The target was a DUF1795 domain-containing protein from Actinomyces.

Target sequence: MNESVHVILPRDWSVIYPSALPPGFIDPAGPSVRYLAAATPSTPGPDYAPNLIVVAEPLGSGEDAAEALSDSVRVMADAVPGMRVIEDVATGGRHRGERLRCGSYILDDEALTVVQVAWLDAVAGRVGLWMATFTCRTRDFGARVGEFNVIADSLEVTA

The starting design was a helical minibinder of 79 residues: SNFEIIKEFINAIKEKLKEEHPDVAEILEEILEELNKIKDPEEGKKEIKKLKLKFAIVLSIIIVLGYKDMILEIAKKYN

Predicted structure:
């Protein structure tokens, strides 16, 4: 009853298996981490690791799917104090209801950029909310955004 | 229980980060404070859901900052 996530990663990225996380984060009956990958830092340099985390949650029988998707920008925006949502748009992409979000914030003197693709797909036999979130330092975004787009375009969910 | 494991995991990460990354540690403390208000996990499922999603975003931040291996080492306690 598990949906599989398939992603084509660049050579300098590696998967972090969700089973390495504690059980409460991989339980398909609720919000769960479905895919996690990070770039390997180049040498020499700091260990900053652009990364992708894919989370899915099943919707309850009484939940409106379109409303849940629309409201999920609040999850991103409320995760960090001072998050500025720069973009939240329907993309017309290949995923049902697909939205693209972009935000930025500052924590501990580091400027960070987040790009999130959110859509509706199957979760444990029901409609669920999927969110693929890319994060990097803002100073790295120009160099990484093309890569994020290619990775996001490769992302498939299969039952 | 998975509810207590989630809280222990978040707290262990917070403790490791509080000296070098107090802003991130404060976000983790806020998540823990909200989780600790939940007396019955079954009654608080919607709030736990929101807090888990918030933590997933914060986890991505922690990885950007170079703490991937720390996350995985802490997580081994709960394998």
């Amino acid at each position: 009853m598990n949906e599989s996530v398939h992603v084509i990663l660049p050579r300098d990225w590696s998967v972090i298996y969700p089973s390495a996380l504690p059980p409460g984060f991989i339980d398909p009956a609720g919000p769960s981490v479905r895919y996690l990958a990070a770039a390997t830092p180049s040498t020499p340099g700091p260990d900053y690791a652009p990364n992708l985390i894919v989370v899915a949650e099943p919707l309850g029988s009484g939940e409106d799917a379109a409303e849940a998707l629309s409201d999920s920008v609040r999850v991103m925006a409320d995760a960090v104090p001072g998050m500025r949502v720069i973009e939240d748009v329907a993309t017309g992409g290949r995923h049902r209801g697909e939205r693209l979000r972009c935000g930025s914030y500052i924590l501990d003197d580091e400027a960070l950029t987040v790009v999130q693709v959110a859509w509706l797909d199957a979760v444990a036999g029901r409609v669920g909310l999927w969110m693929a979130t890319f994060t990097c330092r803002t100073r790295d975004f120009g160099a990484r955004v093309g890569e994020f787009n290619v990775i996001a375009d490769s992302l498939e969910v299969t039952a | 229980s998975n509810f207590e494991i989630i809280k222990e995991f978040i707290n262990a990460i917070k403790e490791k980060l509080k000296e070098e990354h107090p802003d991130v540690a404060e976000i983790l403390e806020e998540i823990l404070e909200e989780l600790n208000k939940i007396k019955d996990p079954e009654e608080g499922k919607k709030e736990i859901k929101k807090l888990k999603l918030k933590f997933a975003i914060v986890l991505s931040i922690i990885i950007v900052l170079g703490y991937k291996d720390m996350i995985l080492e802490i997580a081994k306690k709960y394998n």

The site spanned a largely hydrophobic face of the target's strands, including Val33, Leu36, Ile53 and Val55, along with the polar Asn51 and Thr135. Around it lay the target's Ile16 to Phe25 stretch, its Ser42 to Ala49 loop, the helix carrying Val75 and Ala79, and Leu107 and Asp108. The binder's third helix supplied most of the contact.

All structures and outcomes here were computed, with none measured in an assay. Each design was made from the best so far, the incumbent, and compared with it.

## Design 1

The binder bearing Phe55Tyr + Leu72Phe + Ala75Asn was predicted to engage the target less tightly than the starting design. Tyr55 still lay against target Phe25, Phe72 reached target Ala20 as well as Ile16, and Asn75 added hydrogen bonds to the target backbone at Ser19 and Ala20. However, binder Phe9 left target Phe25 and binder Lys52 lost its bond to target Gly24, which may have outweighed the additions.

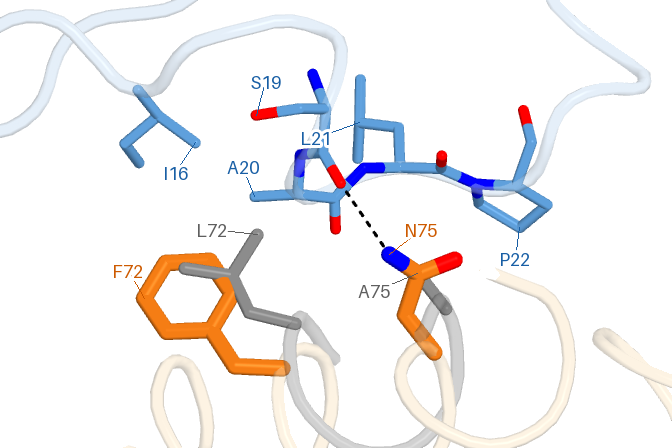
Ala75Asn and Leu72Phe, with old side chains gray and new ones orange, beside target Ile16 and Ser19 to Pro22 in blue. Throughout, dashed lines are the polar contacts of just the one model drawn; the text goes by what most predictions agree on, which may be fewer bonds.

## Design 2

With Lys49Met + Gly66Glu + Lys68Leu in place, predicted binding was far weaker than for the incumbent. Met49 kept the lysine's packing but could not form its salt bridges to target Glu57 and Glu63. Glu66 met target Tyr48, putting an acid where glycine had grazed target Asp47, while Leu68 stayed on target Ile16. Poorer charge pairing or a less flexible loop could have been responsible.

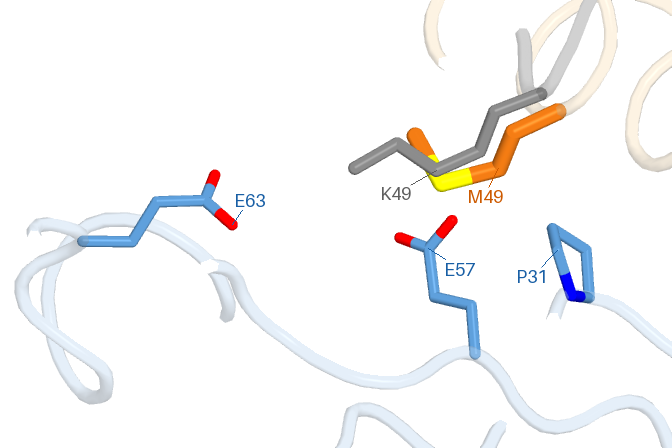
Lys49Met with target Pro31, Glu57 and Glu63.

## Design 3

Carrying Val64Gly, the binder improved on the incumbent in modelled binding. Valine had packed against target Thr135 and Cys136; glycine gave that up but kept the main-chain hydrogen bond to target Ala49. Binder Lys54, Ser60 and Ile63 gained contacts with target Asp78, Ile53 and Ile16, respectively, suggesting that removing the branched side chain let the helix settle. This became the incumbent.

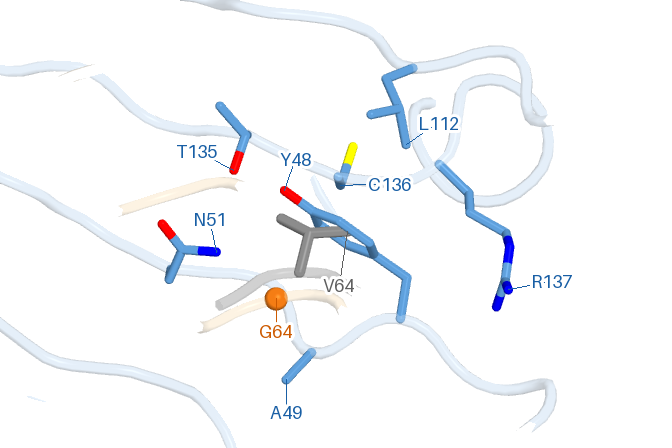
Val64Gly with target Ala49, Asn51, Thr135 and Cys136.

## Design 4

The computed outcome for Asn2Ala, set against the incumbent, was a wash. Asparagine had rested on target Gly24, whereas alanine found no steady partner, so that contact seemed dispensable. The substitution was not kept.

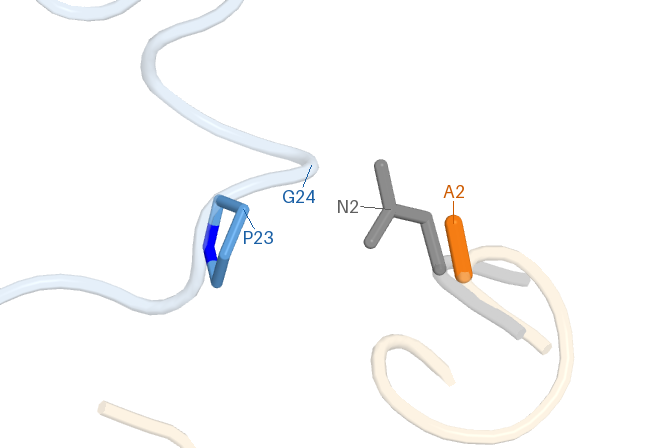
Asn2Ala beside target Pro23 and Gly24.

## Design 5

In the Val24Arg + Leu65Trp + Gly66Gln mutant, predicted binding was greatly diminished. Arg24 added a salt bridge to target Asp108, Trp65 spread beyond target Tyr48 to Asp47 and Glu110, and Gln66 bonded to the target's Asp47 backbone. Meanwhile binder Ile27, Lys52 and Leu53 lost contacts with target Pro81, Gly24 and Pro31, respectively. The larger side chains may have made their local gains by displacing the rest of the binder.

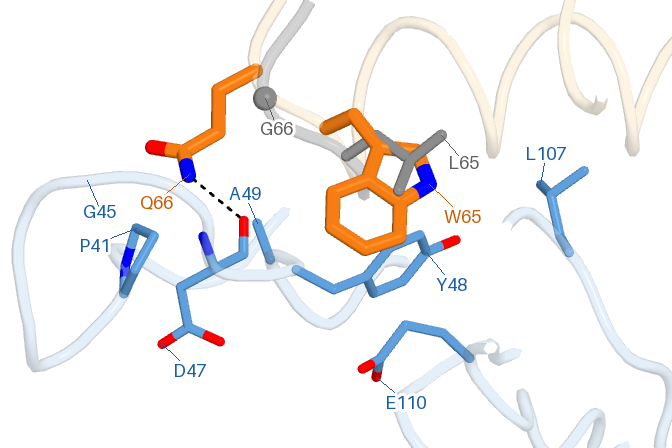
Leu65Trp and Gly66Gln with target Pro41, Asp47, Tyr48 and Glu110.

## Design 6

The binder with Asn79Gln matched the incumbent in predicted binding. The longer amide made the same hydrogen bonds to the target backbone at Ala20 and Leu21, as might be expected of an adaptable chain end. Asn79 stayed.

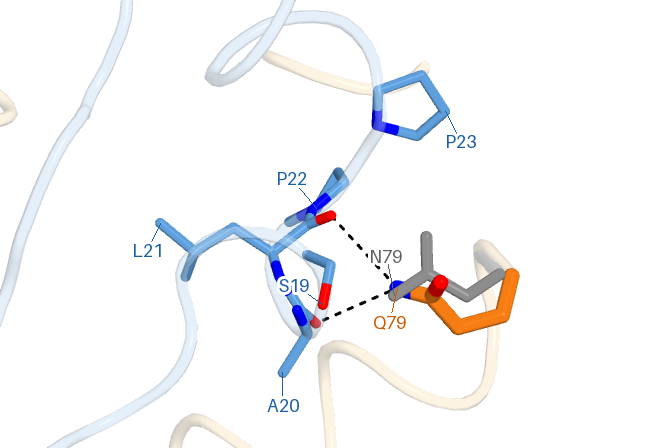
Asn79Gln beside target Ser19 to Pro23.

## Design 7

The binder bearing Asn2Glu + Asp23Glu + Ala56Phe was predicted to engage the target more tightly than the incumbent. Ala56 had scarcely reached the strands, but phenylalanine nestled among target Phe25, Pro31, Ser32, Val33 and Val55. Binder Ser60 also gained hydrogen bonds to target Asn51 and Thr135. Glu2 stayed on target Gly24 and Glu23 on target Leu107, each near a like charge. Filling the hydrophobic hollow was the likeliest benefit, although no design isolated it. All three substitutions were carried forward.

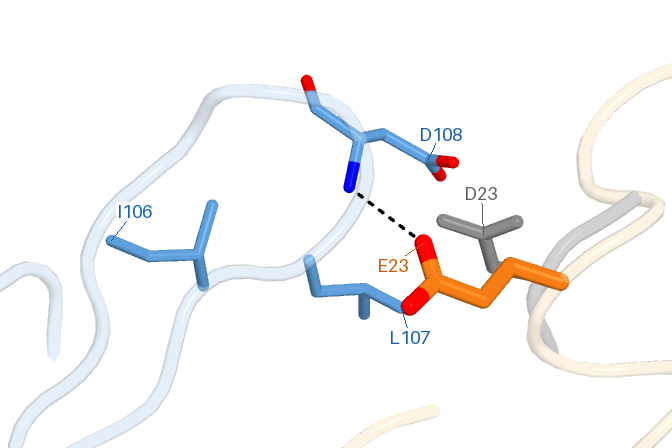
Asp23Glu with target Ile106, Leu107 and Asp108.

## Design 8

With Lys52Tyr + Leu53Arg + Ile63Tyr in place, modelled binding was weaker than for the new incumbent. Tyr52 touched target Phe25 and Pro31 but lacked the lysine's hydrogen bonds to the target backbone. Arg53 paired with target Glu57, yet brought a charge beside the nonpolar target Val75 and Met131. Tyr63 lost the isoleucine's contacts with target Asn51 and Ser42, and binder Ser60 lost a bond to that asparagine. Any of these could have contributed.

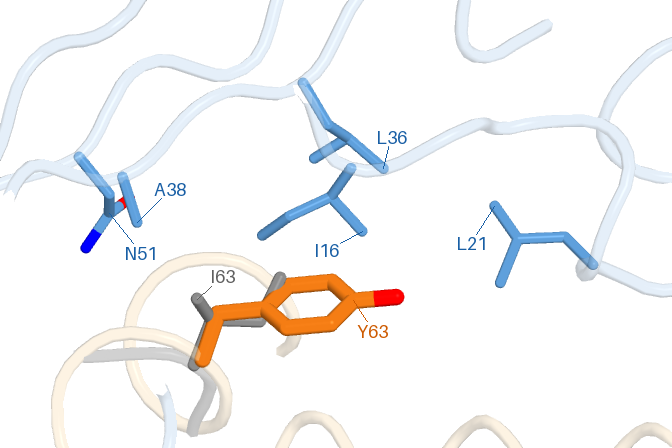
Ile63Tyr with target Ile16, Leu36 and Asn51.

## Design 9

Carrying Phe9Leu, the binder was impaired in predicted binding relative to the incumbent. The ring had spanned target Pro22 and Phe25, while leucine reached only the latter. Binder Glu2 and Ile6 also came off target Gly24, and binder Tyr78 off target Pro22. The broad aromatic face apparently supported this whole patch.

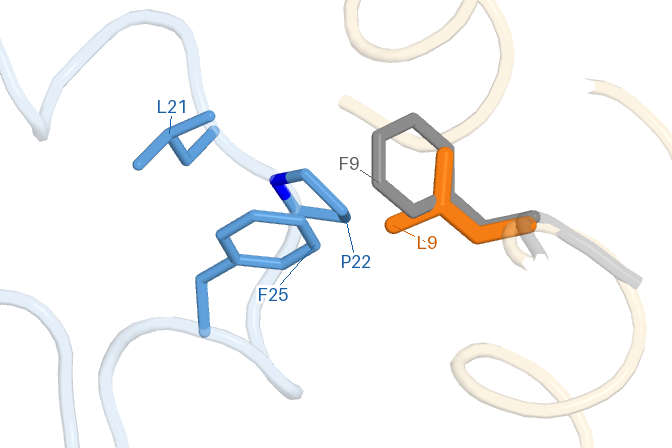
Phe9Leu with target Leu21, Pro22 and Phe25.

## Design 10

The computed outcome for Asn79Ser was neither a gain nor a loss against the incumbent. The shorter serine gave up the hydrogen bond to the target's Ala20 backbone, implying that this terminal contact contributed little. The incumbent stood.

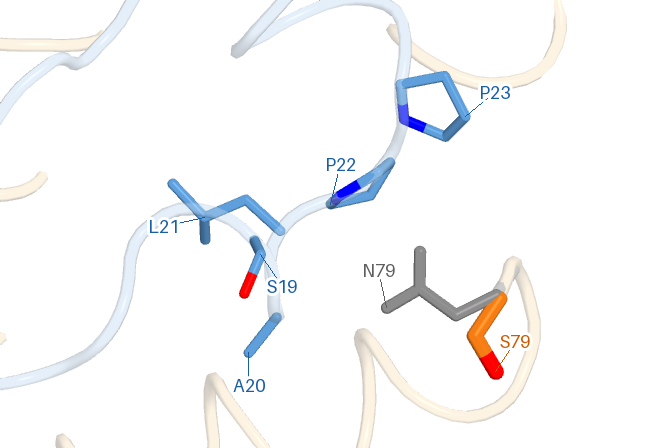
Asn79Ser beside target Ser19 to Pro23.

## Design 11

In the Ala75Ser mutant, predicted binding was preserved. Alanine had only brushed the target, and serine added a hydrogen bond to the target's Ala20 backbone. Such a bond may merely replace one to water, and binder Glu23 and Leu72 lost some packing. Serine was not adopted.

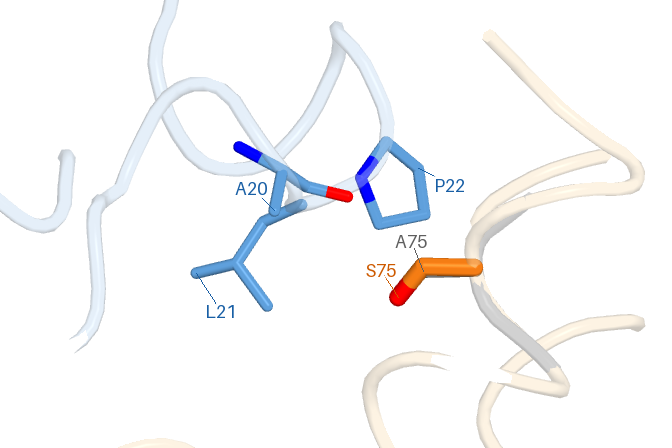
Ala75Ser with target Ala20, Leu21 and Pro22.

## Design 12

The binder with Lys54Tyr + Leu59Tyr + Gly64Phe was predicted to underperform the incumbent by a wide margin. Previously Lys54 had lain on target Asp78 and Ala79, Leu59 had skimmed target Leu21 and Ile53, and Gly64 had bonded to target Ala49. The variant could not be placed reliably, so no new contacts explained the loss. Crowding at position 64 would fit the earlier benefit of glycine.

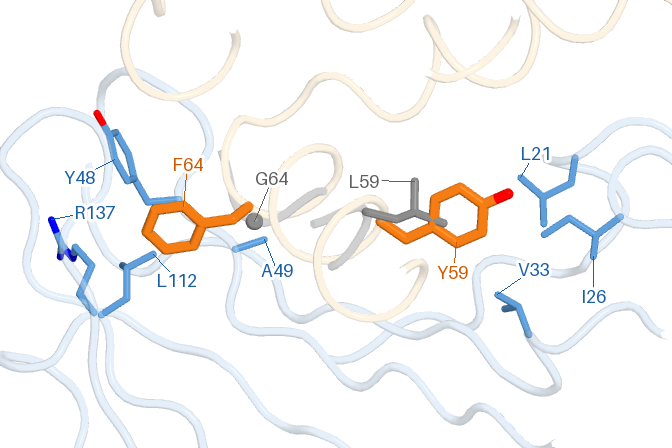
Gly64Phe and Leu59Tyr with target Leu21, Val33, Tyr48 and Ala49.

## Design 13

The binder bearing Ile10Leu + Leu59Asn + Tyr78Lys was predicted to engage the target far less tightly than the incumbent. Leu10 lost only a glancing contact with target Phe25, but Lys78 abandoned the tyrosine's packing on target Pro22. Asn59 set a polar amide against target Phe25, which binder Ile6 no longer touched. Together the substitutions probably eroded the hydrophobic cover over this stretch.

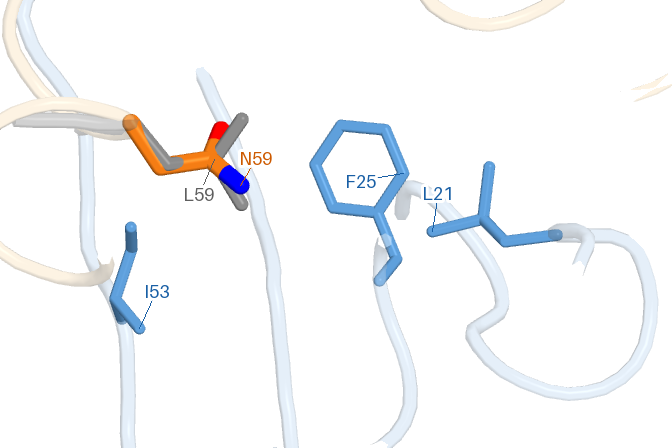
Leu59Asn with target Leu21, Phe25 and Ile53.

## Design 14

With Glu2Lys in place, computed binding was about the same as for the incumbent. Lysine kept the contact with target Gly24 and replaced a like-charge approach to target Asp27 with a salt bridge. Water may have screened either interaction, and the indifference echoed Asn2Ala. Glu2 remained.

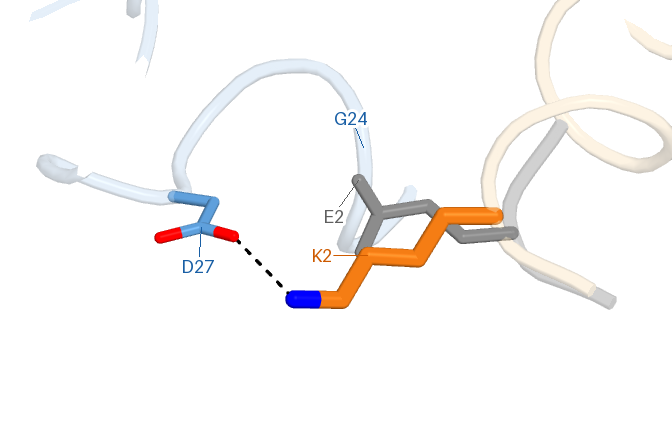
Glu2Lys with target Gly24 and Asp27.

## Design 15

Carrying Ile6Val, the binder was essentially unchanged from the incumbent in predicted binding. Valine, one carbon smaller, still covered target Gly24 and Phe25, so either branched side chain seemed sufficient. Ile6 was retained.

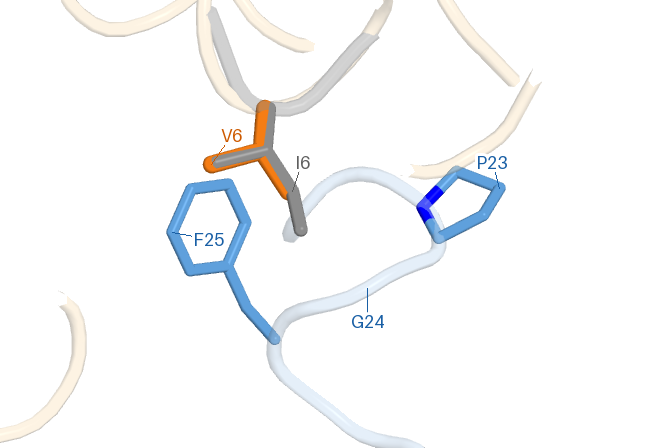
Ile6Val with target Pro23, Gly24 and Phe25.

## Design 16

The predicted outcome for Phe56Leu + Leu65Lys + Gly66Pro was a large loss against the incumbent. Leu56 kept most of the ring's partners but missed target Pro31, whose backbone also lost its bond from binder Lys52. Lys65 stayed on target Tyr48 and added a salt bridge to target Glu110. Pro66, like glycine, hardly met the target. An underfilled hollow or a loop strained by proline could have been the cause.

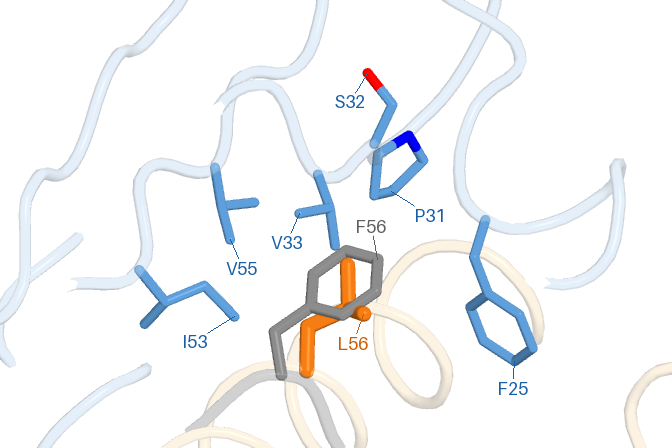
Phe56Leu with target Phe25, Pro31, Ser32, Val33, Ile53 and Val55.

## The final design

Design 7 was the best overall, carrying Asn2Glu + Asp23Glu + Ala56Phe + Val64Gly. It was predicted to bind far better than the start, with a confidently modelled interface.

Final sequence: SEFEIIKEFINAIKEKLKEEHPEVAEILEEILEELNKIKDPEEGKKEIKKLKLKFFIVLSIIIGLGYKDMILEIAKKYN

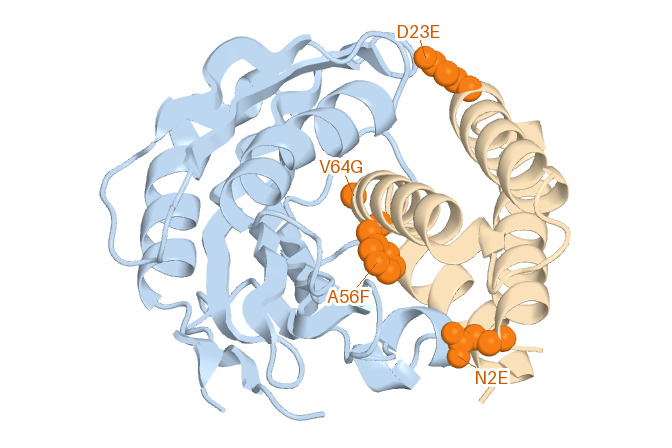
The final complex, with the target pale blue, the binder pale orange and side chains that differ from the start as orange spheres.

## What the target wanted

The predictions favored a closely seated third helix in the binder. Phe56 occupied the hollow by target Phe25 and Val55, hydrophobic Leu53 and Ile57 lay on target Val75, and the small, polar Ser60 bonded to target Asn51 and Thr135. Binder Lys52 donated hydrogen bonds to the target backbone, and binder Ile63 covered target Ile16 and Leu36. Single substitutions gave the firmest preferences: glycine over valine at binder position 64, and phenylalanine over leucine at 9. Support for an aromatic ring at 56 came only from combinations.

Binder positions 2, 6, 75 and 79 tolerated the single substitutions tried. The predictions disfavored combinations that added bulk at 63 to 65, replaced Gly66, or put asparagine at 59 with lysine at 78, though individual blame remained uncertain. New salt bridges repeatedly came without a predicted gain, so the run favored preserving hydrophobic fit and the third helix's hydrogen bonds over adding charge pairs.